# Designing a nanobody against a Sporosarcina nitroreductase family protein

The target is a nitroreductase family protein from Sporosarcina: MVILGDYQAFDKDSIIKIHEEGFQAGYFDESLRDHLANAAINYYANKSAEDLKLELTRDVSLASMSLILLANEAGFETITMSGYDSKQLKATLNISERYLDVLLIAIGKGTTAGHKTVRHHVNKVLYKDKIL

The starting nanobody, numbered sequentially along its chain: QVQLQESGGGLVQAGGSLRLSCAASGTIISGRTMGWYRQAPGKEREFVATIYRVGVADYADSVKGRFTISRDNAKNTVYLQMNSLKPEDTAVYYCAVIASYSDEPDYWGQGTQVTVSS

Modelled complex:
């Protein structure tokens, strides 16, 4: 299973949509929604491509830990891998440049020694065909 | 209101080059995914290239290695450099703003004609 980060998560319309959802959920009034959305847009506007890649890698890795914990709770073993050839992987699986390939997770049943890591949550990740 | 204005089209001989420009107003392209599409007479509009905010790009197989999408955020402008042009590249070329969650065009320009003679 390939875990992908979506570079479009930092796009202006994605940021606006997230803050609109917060408004619809009753977390903000209209003025605060617009202020927070603009602040986020400006925050990312000053980030280099490498800084955005780093933030996306971190966010997706944290979300992947939640997936690993849920898989372990369901009685599966997991192995995480990050030493693969990214260009060859993307070419073989026809993965758009829209996505950052962050890591591979092998999921199975058995006595295979899995990794053991505990991390605190979080964030948002867009999936490309994440059916487990 | 988002507006996209393409320019730089024209008539060119096969093997030649053109550079298309797309000036945007009503939005800042630096925080957007931008693309180029084209439509030949009697054909459906087809994907040509996409540029993502981090500067990576996707291309249609038919143009890969010959076309380059780029942008100048200071000028709020997207470019399509077209090299080694072929008669089958003849089409109206459209600039687009790409909706990030659908990856589908949200806003279109009026288009610019590119004609490649043999």
């Amino acid at each position: 299973m390939v875990i992908l980060g979506d570079y479009q998560a930092f796009d202006k319309d994605s940021i606006i949509k997230i803050h609109e959802e917060g408004f619809q959920a009753g977390y903000f009034d209209e003025s605060l929604r617009d202020h927070l959305a603009n602040a986020a847009i400006n925050y990312y506007a000053n980030k280099s491509a490498e800084d955005l890649k780093l933030e996306l890698t971190r966010d997706v890795s944290l979300a992947s830990m939640s997936l690993i914990l849920l898989a372990n709770e369901a009685g599966f073993e997991t192995i995480t891998m990050s030493g693969y050839d990214s260009k060859q992987l993307k070419a073989t699986l026809n993965i758009s440049e829209r996505y950052l390939d962050v890591l591979l997770i092998a999921i199975g049943k058995g006595t295979t020694a899995g990794h053991k890591t505990v991390r605190h949550h979080v964030n948002k990740v867009l999936y490309k065909d994440k059916i487990l | 209101q988002v507006q996209l204005q393409e320019s730089g089209g024209g008539l060119v001989q096969a093997g030649g080059s053109l550079r298309l420009s797309c000036a945007a107003s009503g939005t800042i392209i630096s925080g957007r995914t931008m693309g180029w599409y084209r439509q030949a007479p009697g054909k459906e509009r087809e994907f040509v290239a996409t540029i993502y905010r981090v500067g990576v790009a996707d291309y249609a197989d038919s143009v890969k290695g010959r076309f380059t999408i780029s942008r100048d955020n200071a000028k709020n402008t997207v470019y399509l450099q077209m090299n080694s042009l072929k008669p089958e590249d003849t089409a109206v070329y459209y600039c687009a703003v790409i909706a990030s969650y659908s990856d589908e065009p949200d806003y279109w320009g009026q288009g610019t004609q590119v004609t490649v003679s043999s």

All structures and binding outcomes here are computed predictions, with no experimental measurements behind them.

## CDR3 and the neighboring loops

The first trial makes Ser100Val and Tyr101Lys in the binder's CDR3. Ser100 hydrogen-bonds to target Asp13, Ser14 and Arg98, while Tyr101 rests against target Lys17. Predicted affinity falls relative to the parent sequence, the best design so far. Val100 touches target Gln8, Asp11 and Asp13 without those hydrogen bonds, and Lys101 finds no lasting partner. Losing a hydroxyl and placing a positive charge near Lys17 could both contribute.

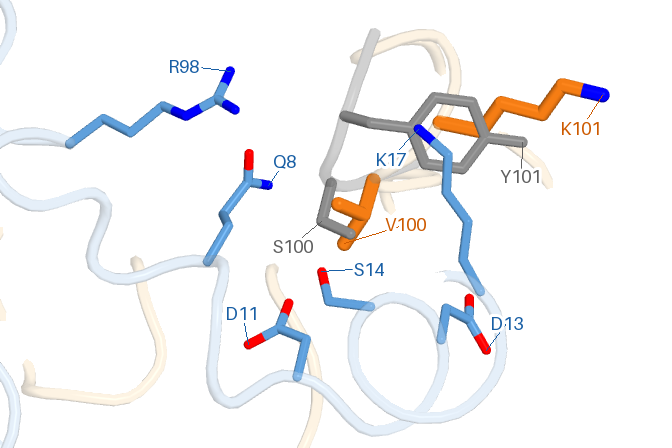
Ser100Val and Tyr101Lys near target Asp13, Ser14 and Lys17, with old side chains gray, new ones orange and target residues blue. These views use one predicted model apiece and draw its polar contacts as dashes; the text follows the consensus of the predictions, so the two can differ.

Next come Arg32Val in CDR1 and Tyr52Trp in CDR2. Arg32 only grazes target Asp11 and Asp13, but Tyr52 lies against target Gln8, Glu97 and Arg98 and hydrogen-bonds to Ser96. The pair greatly weakens the predicted association, and the variant cannot be placed reliably. Tryptophan is bulkier and lacks tyrosine's hydroxyl, a plausible problem, though the lost arginine may also matter.

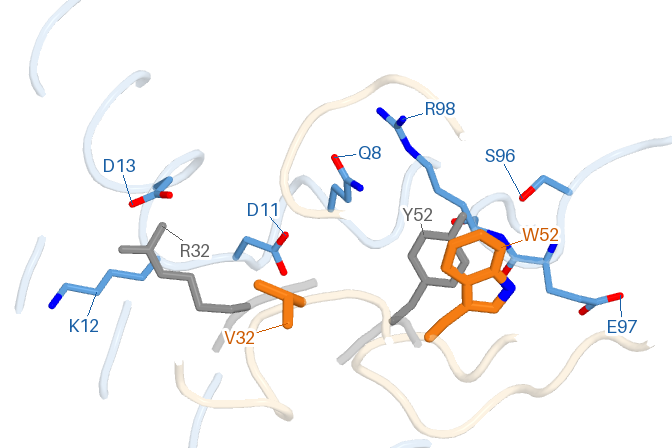
Arg32Val and Tyr52Trp with target Asp11, Asp13, Ser96 and Arg98.

Gly31Leu adds a side chain to CDR1, where glycine forms a backbone-to-backbone hydrogen bond with target Lys12. The binder is predicted to be stickier, and this becomes the parent sequence. Leu31 keeps the bond and nestles against target Lys12 and Ala45, probably covering nonpolar surface that glycine leaves bare. Binder Arg32 also gains a salt bridge to target Asp13, although binder Asp106 now sits near that same negative charge.

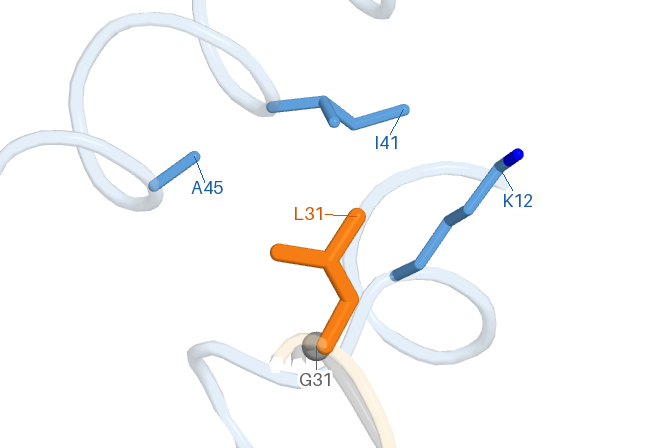
Gly31Leu beside target Lys12, Ile41 and Ala45.

Back in CDR3, Asp103Asn comes with Glu104Asp. Asp103 hydrogen-bonds to target Gln8, and Glu104 has no consistent partner. Computed affinity rises, so both mutations are carried forward. Asn103 keeps the Gln8 bond, Asp104 remains unengaged, and binder Tyr101 gains backbone hydrogen bonds to target Gln8 and Arg98. The loop may sit better with less negative charge, but neither mutation is tested alone.

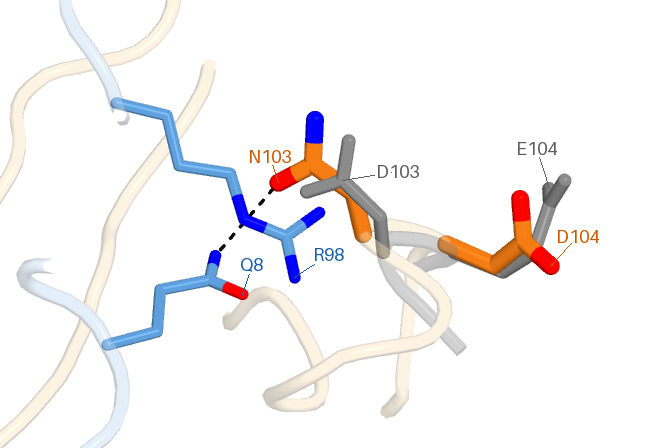
Asp103Asn and Glu104Asp with target Gln8 and Arg98.

## CDR2 and the surface around target Tyr7 and Glu97

Asp58Gly removes a binder side chain that lies along target Ser96 and Glu97, hydrogen-bonding to the serine and to the glutamate's backbone. The modelled association is much weaker than the parent sequence's. Gly58 merely brushes Glu97, and the salt bridge from binder Arg32 to target Asp13 disappears too. The aspartate seems to anchor CDR2 to this target loop, despite the acidic glutamate beside it.

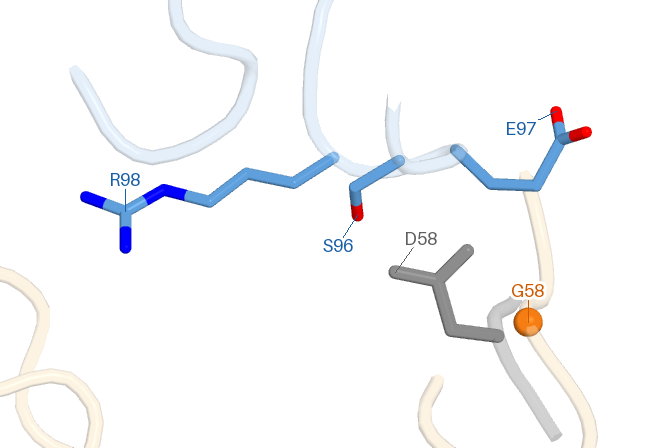
Asp58Gly beside target Ser96, Glu97 and Arg98.

The next trial pairs Val56Met with the reversion Asn103Asp. Val56 touches target Tyr7 and Glu97, and Asn103 bonds to target Gln8. The binder comes out less sticky in the prediction. Met56 keeps only Glu97, Asp103 has no stable contact, and binder Tyr101 loses its bond to target Arg98. Either end could be responsible, and aspartate does manage the Gln8 bond in the starting design.

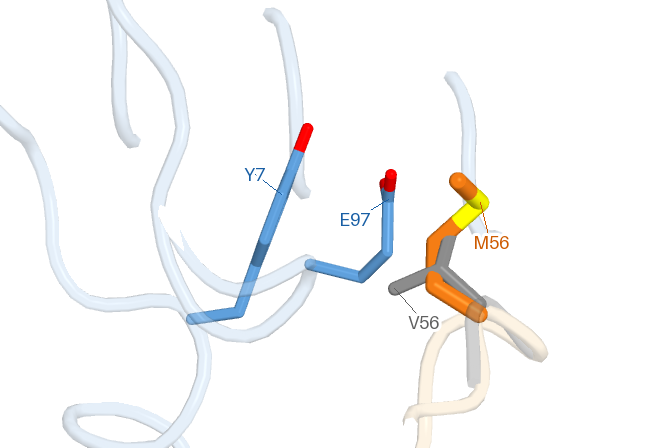
Val56Met with target Tyr7 and Glu97.

Tyr52Trp returns, now with Val54Leu. Tyr52 contacts target Gln8, Glu97 and Arg98, while Val54 sits among target Tyr7, Ala49 and Leu52. Predicted affinity drops sharply, with no dependable binding arrangement. Both replacements are larger, so crowding is plausible. Tryptophan has now fared poorly with different partners, which casts suspicion on it without isolating it.

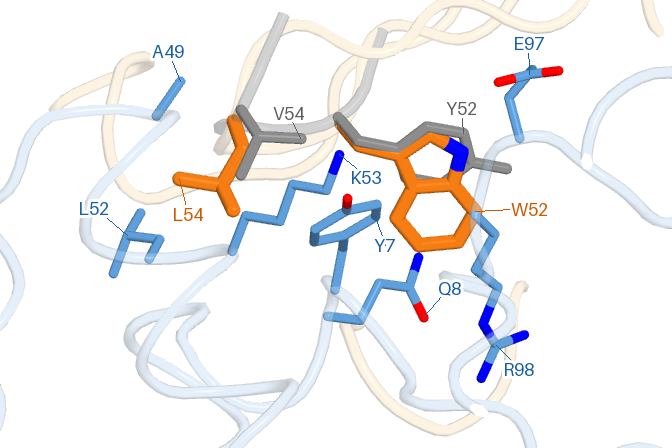
Tyr52Trp and Val54Leu, overlaid on the parent's pose, near target Tyr7, Leu52 and Arg98.

## Contacts along the target's N-terminal stretch

Leu31Lys puts a charge where the binder's leucine leans on target Lys12 and Ala45. It substantially weakens the predicted association. Lys31 hydrogen-bonds to the backbone of Ala45 but loses the nonpolar contacts and the backbone bond to Lys12. Binder Arg32 loses its salt bridge, and binder Thr33 its backbone bond to target Asp11. Repulsion from Lys12 may be unsettling the whole loop.

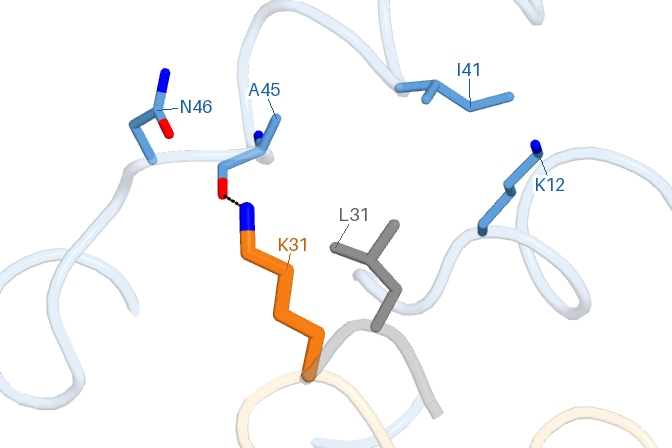
Leu31Lys near target Lys12, Ala45 and Asn46.

Ser100Gly and Tyr101Ser shrink the CDR3 side chains. In this parent sequence, Ser100 hydrogen-bonds to target Asp11 and Asp13, while Tyr101 touches target Ser14 and bonds through its backbone to Gln8 and Arg98. The binder is predicted to be far less sticky, and its placement is uncertain. Removing the serine hydroxyl while making the loop more flexible could undo this polar network.

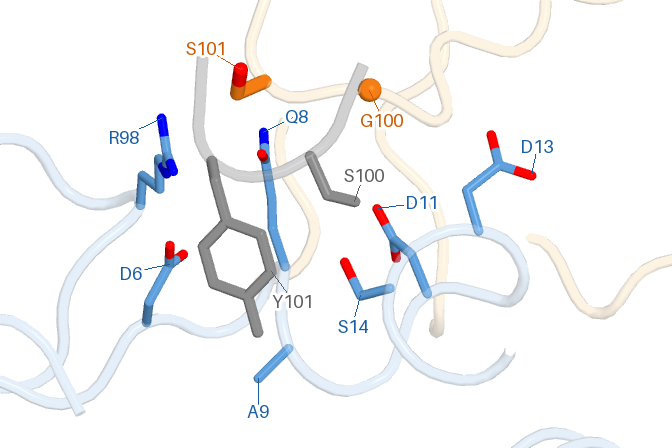
Ser100Gly and Tyr101Ser near target Gln8, Asp11, Asp13 and Ser14.

In CDR2, Val54Tyr accompanies Ala57Asn. Val54 occupies the patch formed by target Tyr7, Ala49 and Leu52, whereas Ala57 hardly reaches target Glu97. Modelled affinity falls steeply, and no convincing complex emerges. A tyrosine ring may be too large for a space that suits valine, although Asn57 cannot be excluded as a cause.

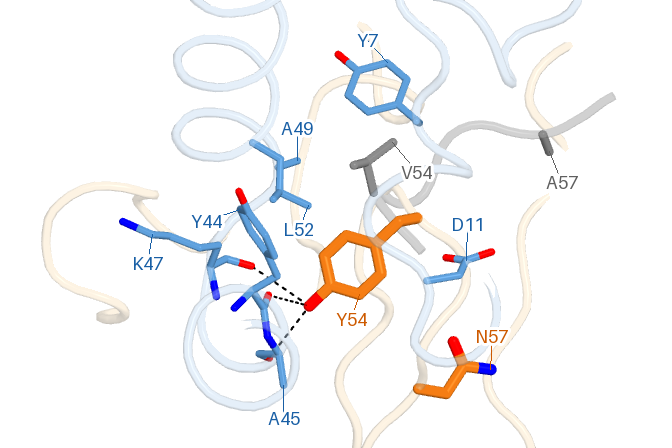
Val54Tyr and Ala57Asn with target Tyr7, Ala49 and Leu52.

Val56Leu and Tyr101Pro follow. Val56 contacts target Tyr7 and Glu97, and Tyr101 contacts target Gln8, Ser14 and Arg98. Together they strengthen the predicted association, and both join the parent sequence. Leu56 rests on Tyr7 without Glu97, while Pro101 meets target Lys17 and keeps the backbone bond to Arg98.

Elsewhere, binder Tyr52 regains its hydrogen bond to target Ser96, and binder Ser100 trades its side-chain bond to target Asp13 for a backbone bond to Ser14. Binder Arg32 loosens its contact with Asp13, and binder Asp106 no longer crowds that charge. Proline may stiffen CDR3 usefully and leucine may suit the aromatic ring, but their contributions cannot be separated.

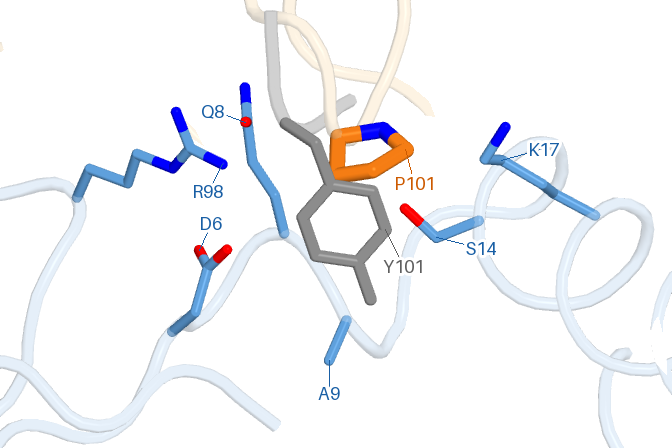
Tyr101Pro near target Gln8, Ser14, Lys17 and Arg98.

## Side chains facing target Tyr7, Gln8 and Asp11

Leu56Thr is combined with Ala99Leu in CDR3. Leu56 leans on target Tyr7, and Ala99 only skims target Gln8 and Asp13. The computed result is a much less sticky binder with no well-defined position. Threonine offers Tyr7 less nonpolar surface, while Leu99 may crowd the acidic Asp13.

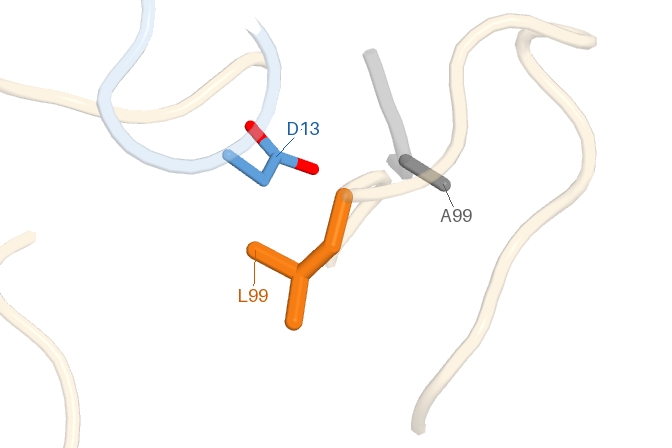
Ala99Leu, overlaid on the parent's pose, beside target Asp13.

Leu31Met and Tyr52Met introduce methionines in CDR1 and CDR2. Leu31 covers target Lys12 and Ala45, and Tyr52 spans target Gln8 and Ser96 to Arg98. Predicted affinity falls a long way, leaving no trustworthy contacts to inspect. Methionine supplies neither tyrosine's flat ring nor its hydroxyl, so position 52 is the likelier culprit. Met31 remains untested alone.

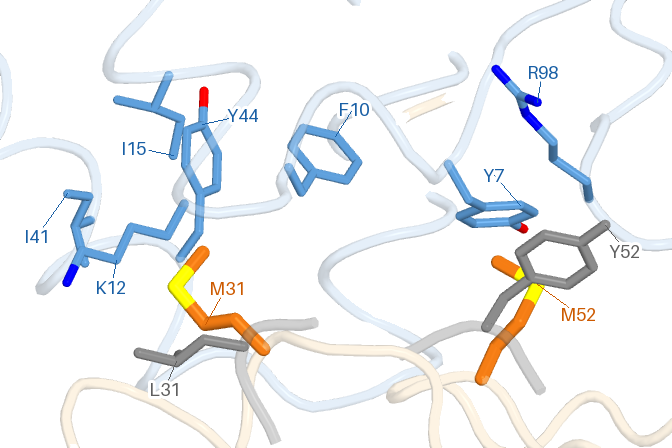
Leu31Met and Tyr52Met with target Tyr7, Lys12, Ile41 and Arg98.

Leu56Lys changes only the binder residue resting on target Tyr7. It severely weakens the modelled association, and the complex cannot be confidently placed. Although target Glu97 is nearby, a positive charge brings no apparent reward. This position probably prefers a branched nonpolar side chain, consistent with the valine and leucine of the parent sequences.

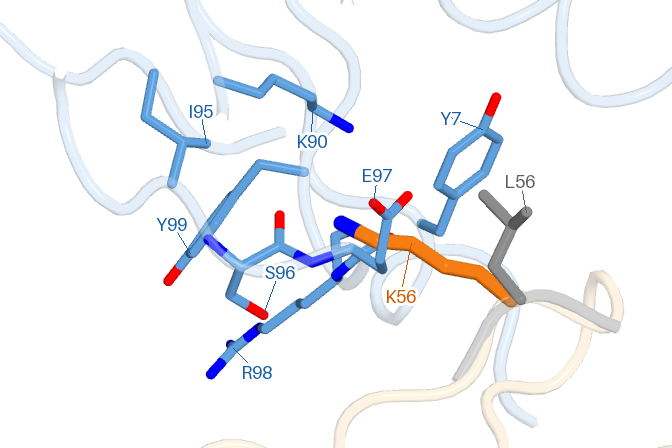
Leu56Lys, overlaid on the parent's pose, near target Tyr7, Lys90 and Glu97.

Thr33Arg replaces a small CDR1 residue that hydrogen-bonds to target Gln8 and Asp11, engaging the latter through its backbone as well. The binder is expected to be far less sticky, and no reliable pose is found. Arginine might seem a natural partner for Asp11, but it is probably too long for this close fit and could also be repelled by target Arg98.

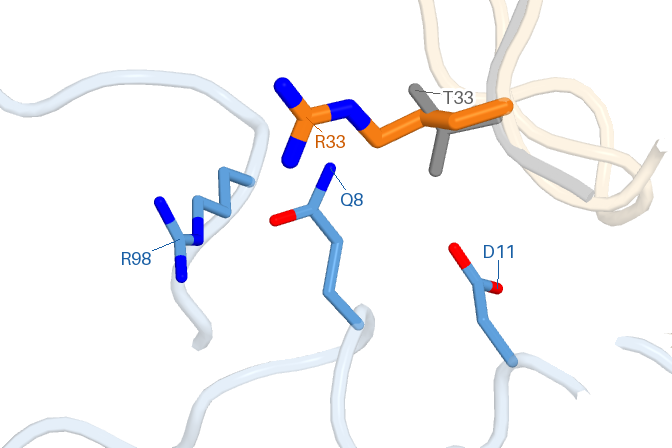
Thr33Arg, overlaid on the parent's pose, with target Gln8, Asp11 and Arg98.

## CDR2 and the target's Ser96–Arg98 loop

Arg32Lys arrives with Asp58Tyr. Arg32 now makes only glancing contact with target Asp11, Lys12 and Asp13, while Asp58 hydrogen-bonds to target Ser96 and Glu97. Computed affinity falls heavily, and the binding arrangement is unresolved. Lysine preserves the charge at position 32, so suspicion rests on losing Asp58, especially given the earlier glycine result.

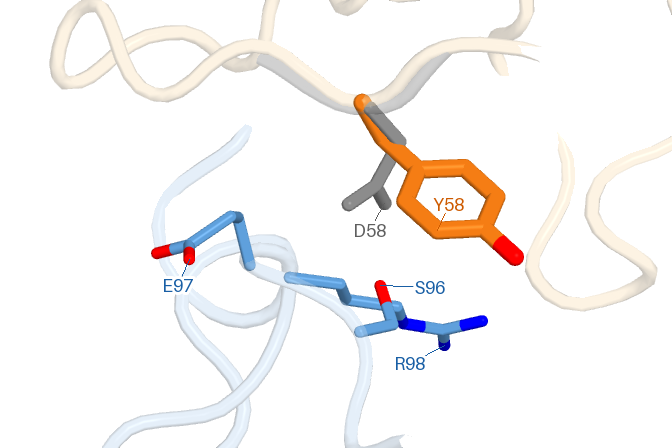
Asp58Tyr, overlaid on the parent's pose, beside target Ser96, Glu97 and Arg98.

Tyr52Ile and Arg53Val alter adjacent CDR2 residues. Tyr52 lies against target Gln8 and the Ser96–Arg98 loop, while Arg53 touches target Phe10 and Leu52 and hydrogen-bonds to the backbones of Phe10 and Tyr44. The pair greatly weakens the predicted association, leaving no credible placement. These short hydrocarbon side chains cannot reproduce the hydrogen bonds or the reach of the originals, which probably explains the loss.

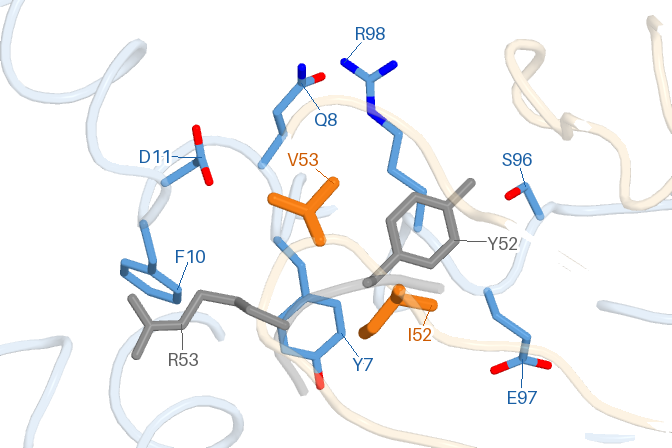
Tyr52Ile and Arg53Val with target Gln8, Phe10, Ser96 and Arg98.

## What the target wants from a binder

The best design overall carries Gly31Leu, Val56Leu, Tyr101Pro, Asp103Asn and Glu104Asp. It is predicted to bind far better than the starting nanobody, with moderate confidence in its modelled interface.

Its sequence is: QVQLQESGGGLVQAGGSLRLSCAASGTIISLRTMGWYRQAPGKEREFVATIYRVGLADYADSVKGRFTISRDNAKNTVYLQMNSLKPEDTAVYYCAVIASPSNDPDYWGQGTQVTVSS

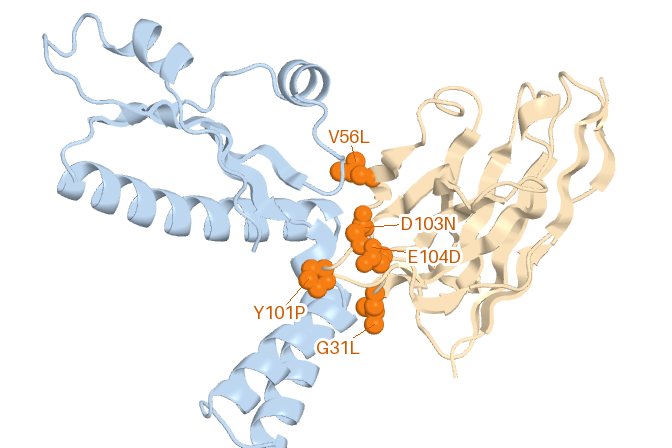
The final complex, with the target pale blue, the binder pale orange and side chains that differ from the start as orange spheres.

The predictions favor modestly sized nonpolar side chains around a polar network. On the binder, that means Leu31 against target Lys12 and Ala45, Val54 among target Tyr7, Ala49 and Leu52, and Leu56 on Tyr7. Leu31 is the only gain traced to a single mutation.

The polar positions need the right reach. Binder Thr33 supplies a small hydroxyl side chain for target Gln8 and Asp11, and binder Asp58 a short hydrogen-bond acceptor for target Ser96 and the Glu97 backbone. Binder Tyr52, Arg53 and Ser100 also look worth keeping for their hydrogen bonds, though they are only changed in pairs. In CDR3, the predictions support Pro101 beside target Lys17 and Asn103 at target Gln8, again on paired evidence.

The clearest things to avoid are lysine at binder positions 31 or 56, arginine at 33 and removal of the Asp58 side chain. Replacing Tyr52 or enlarging Val54 also looks risky in the predictions.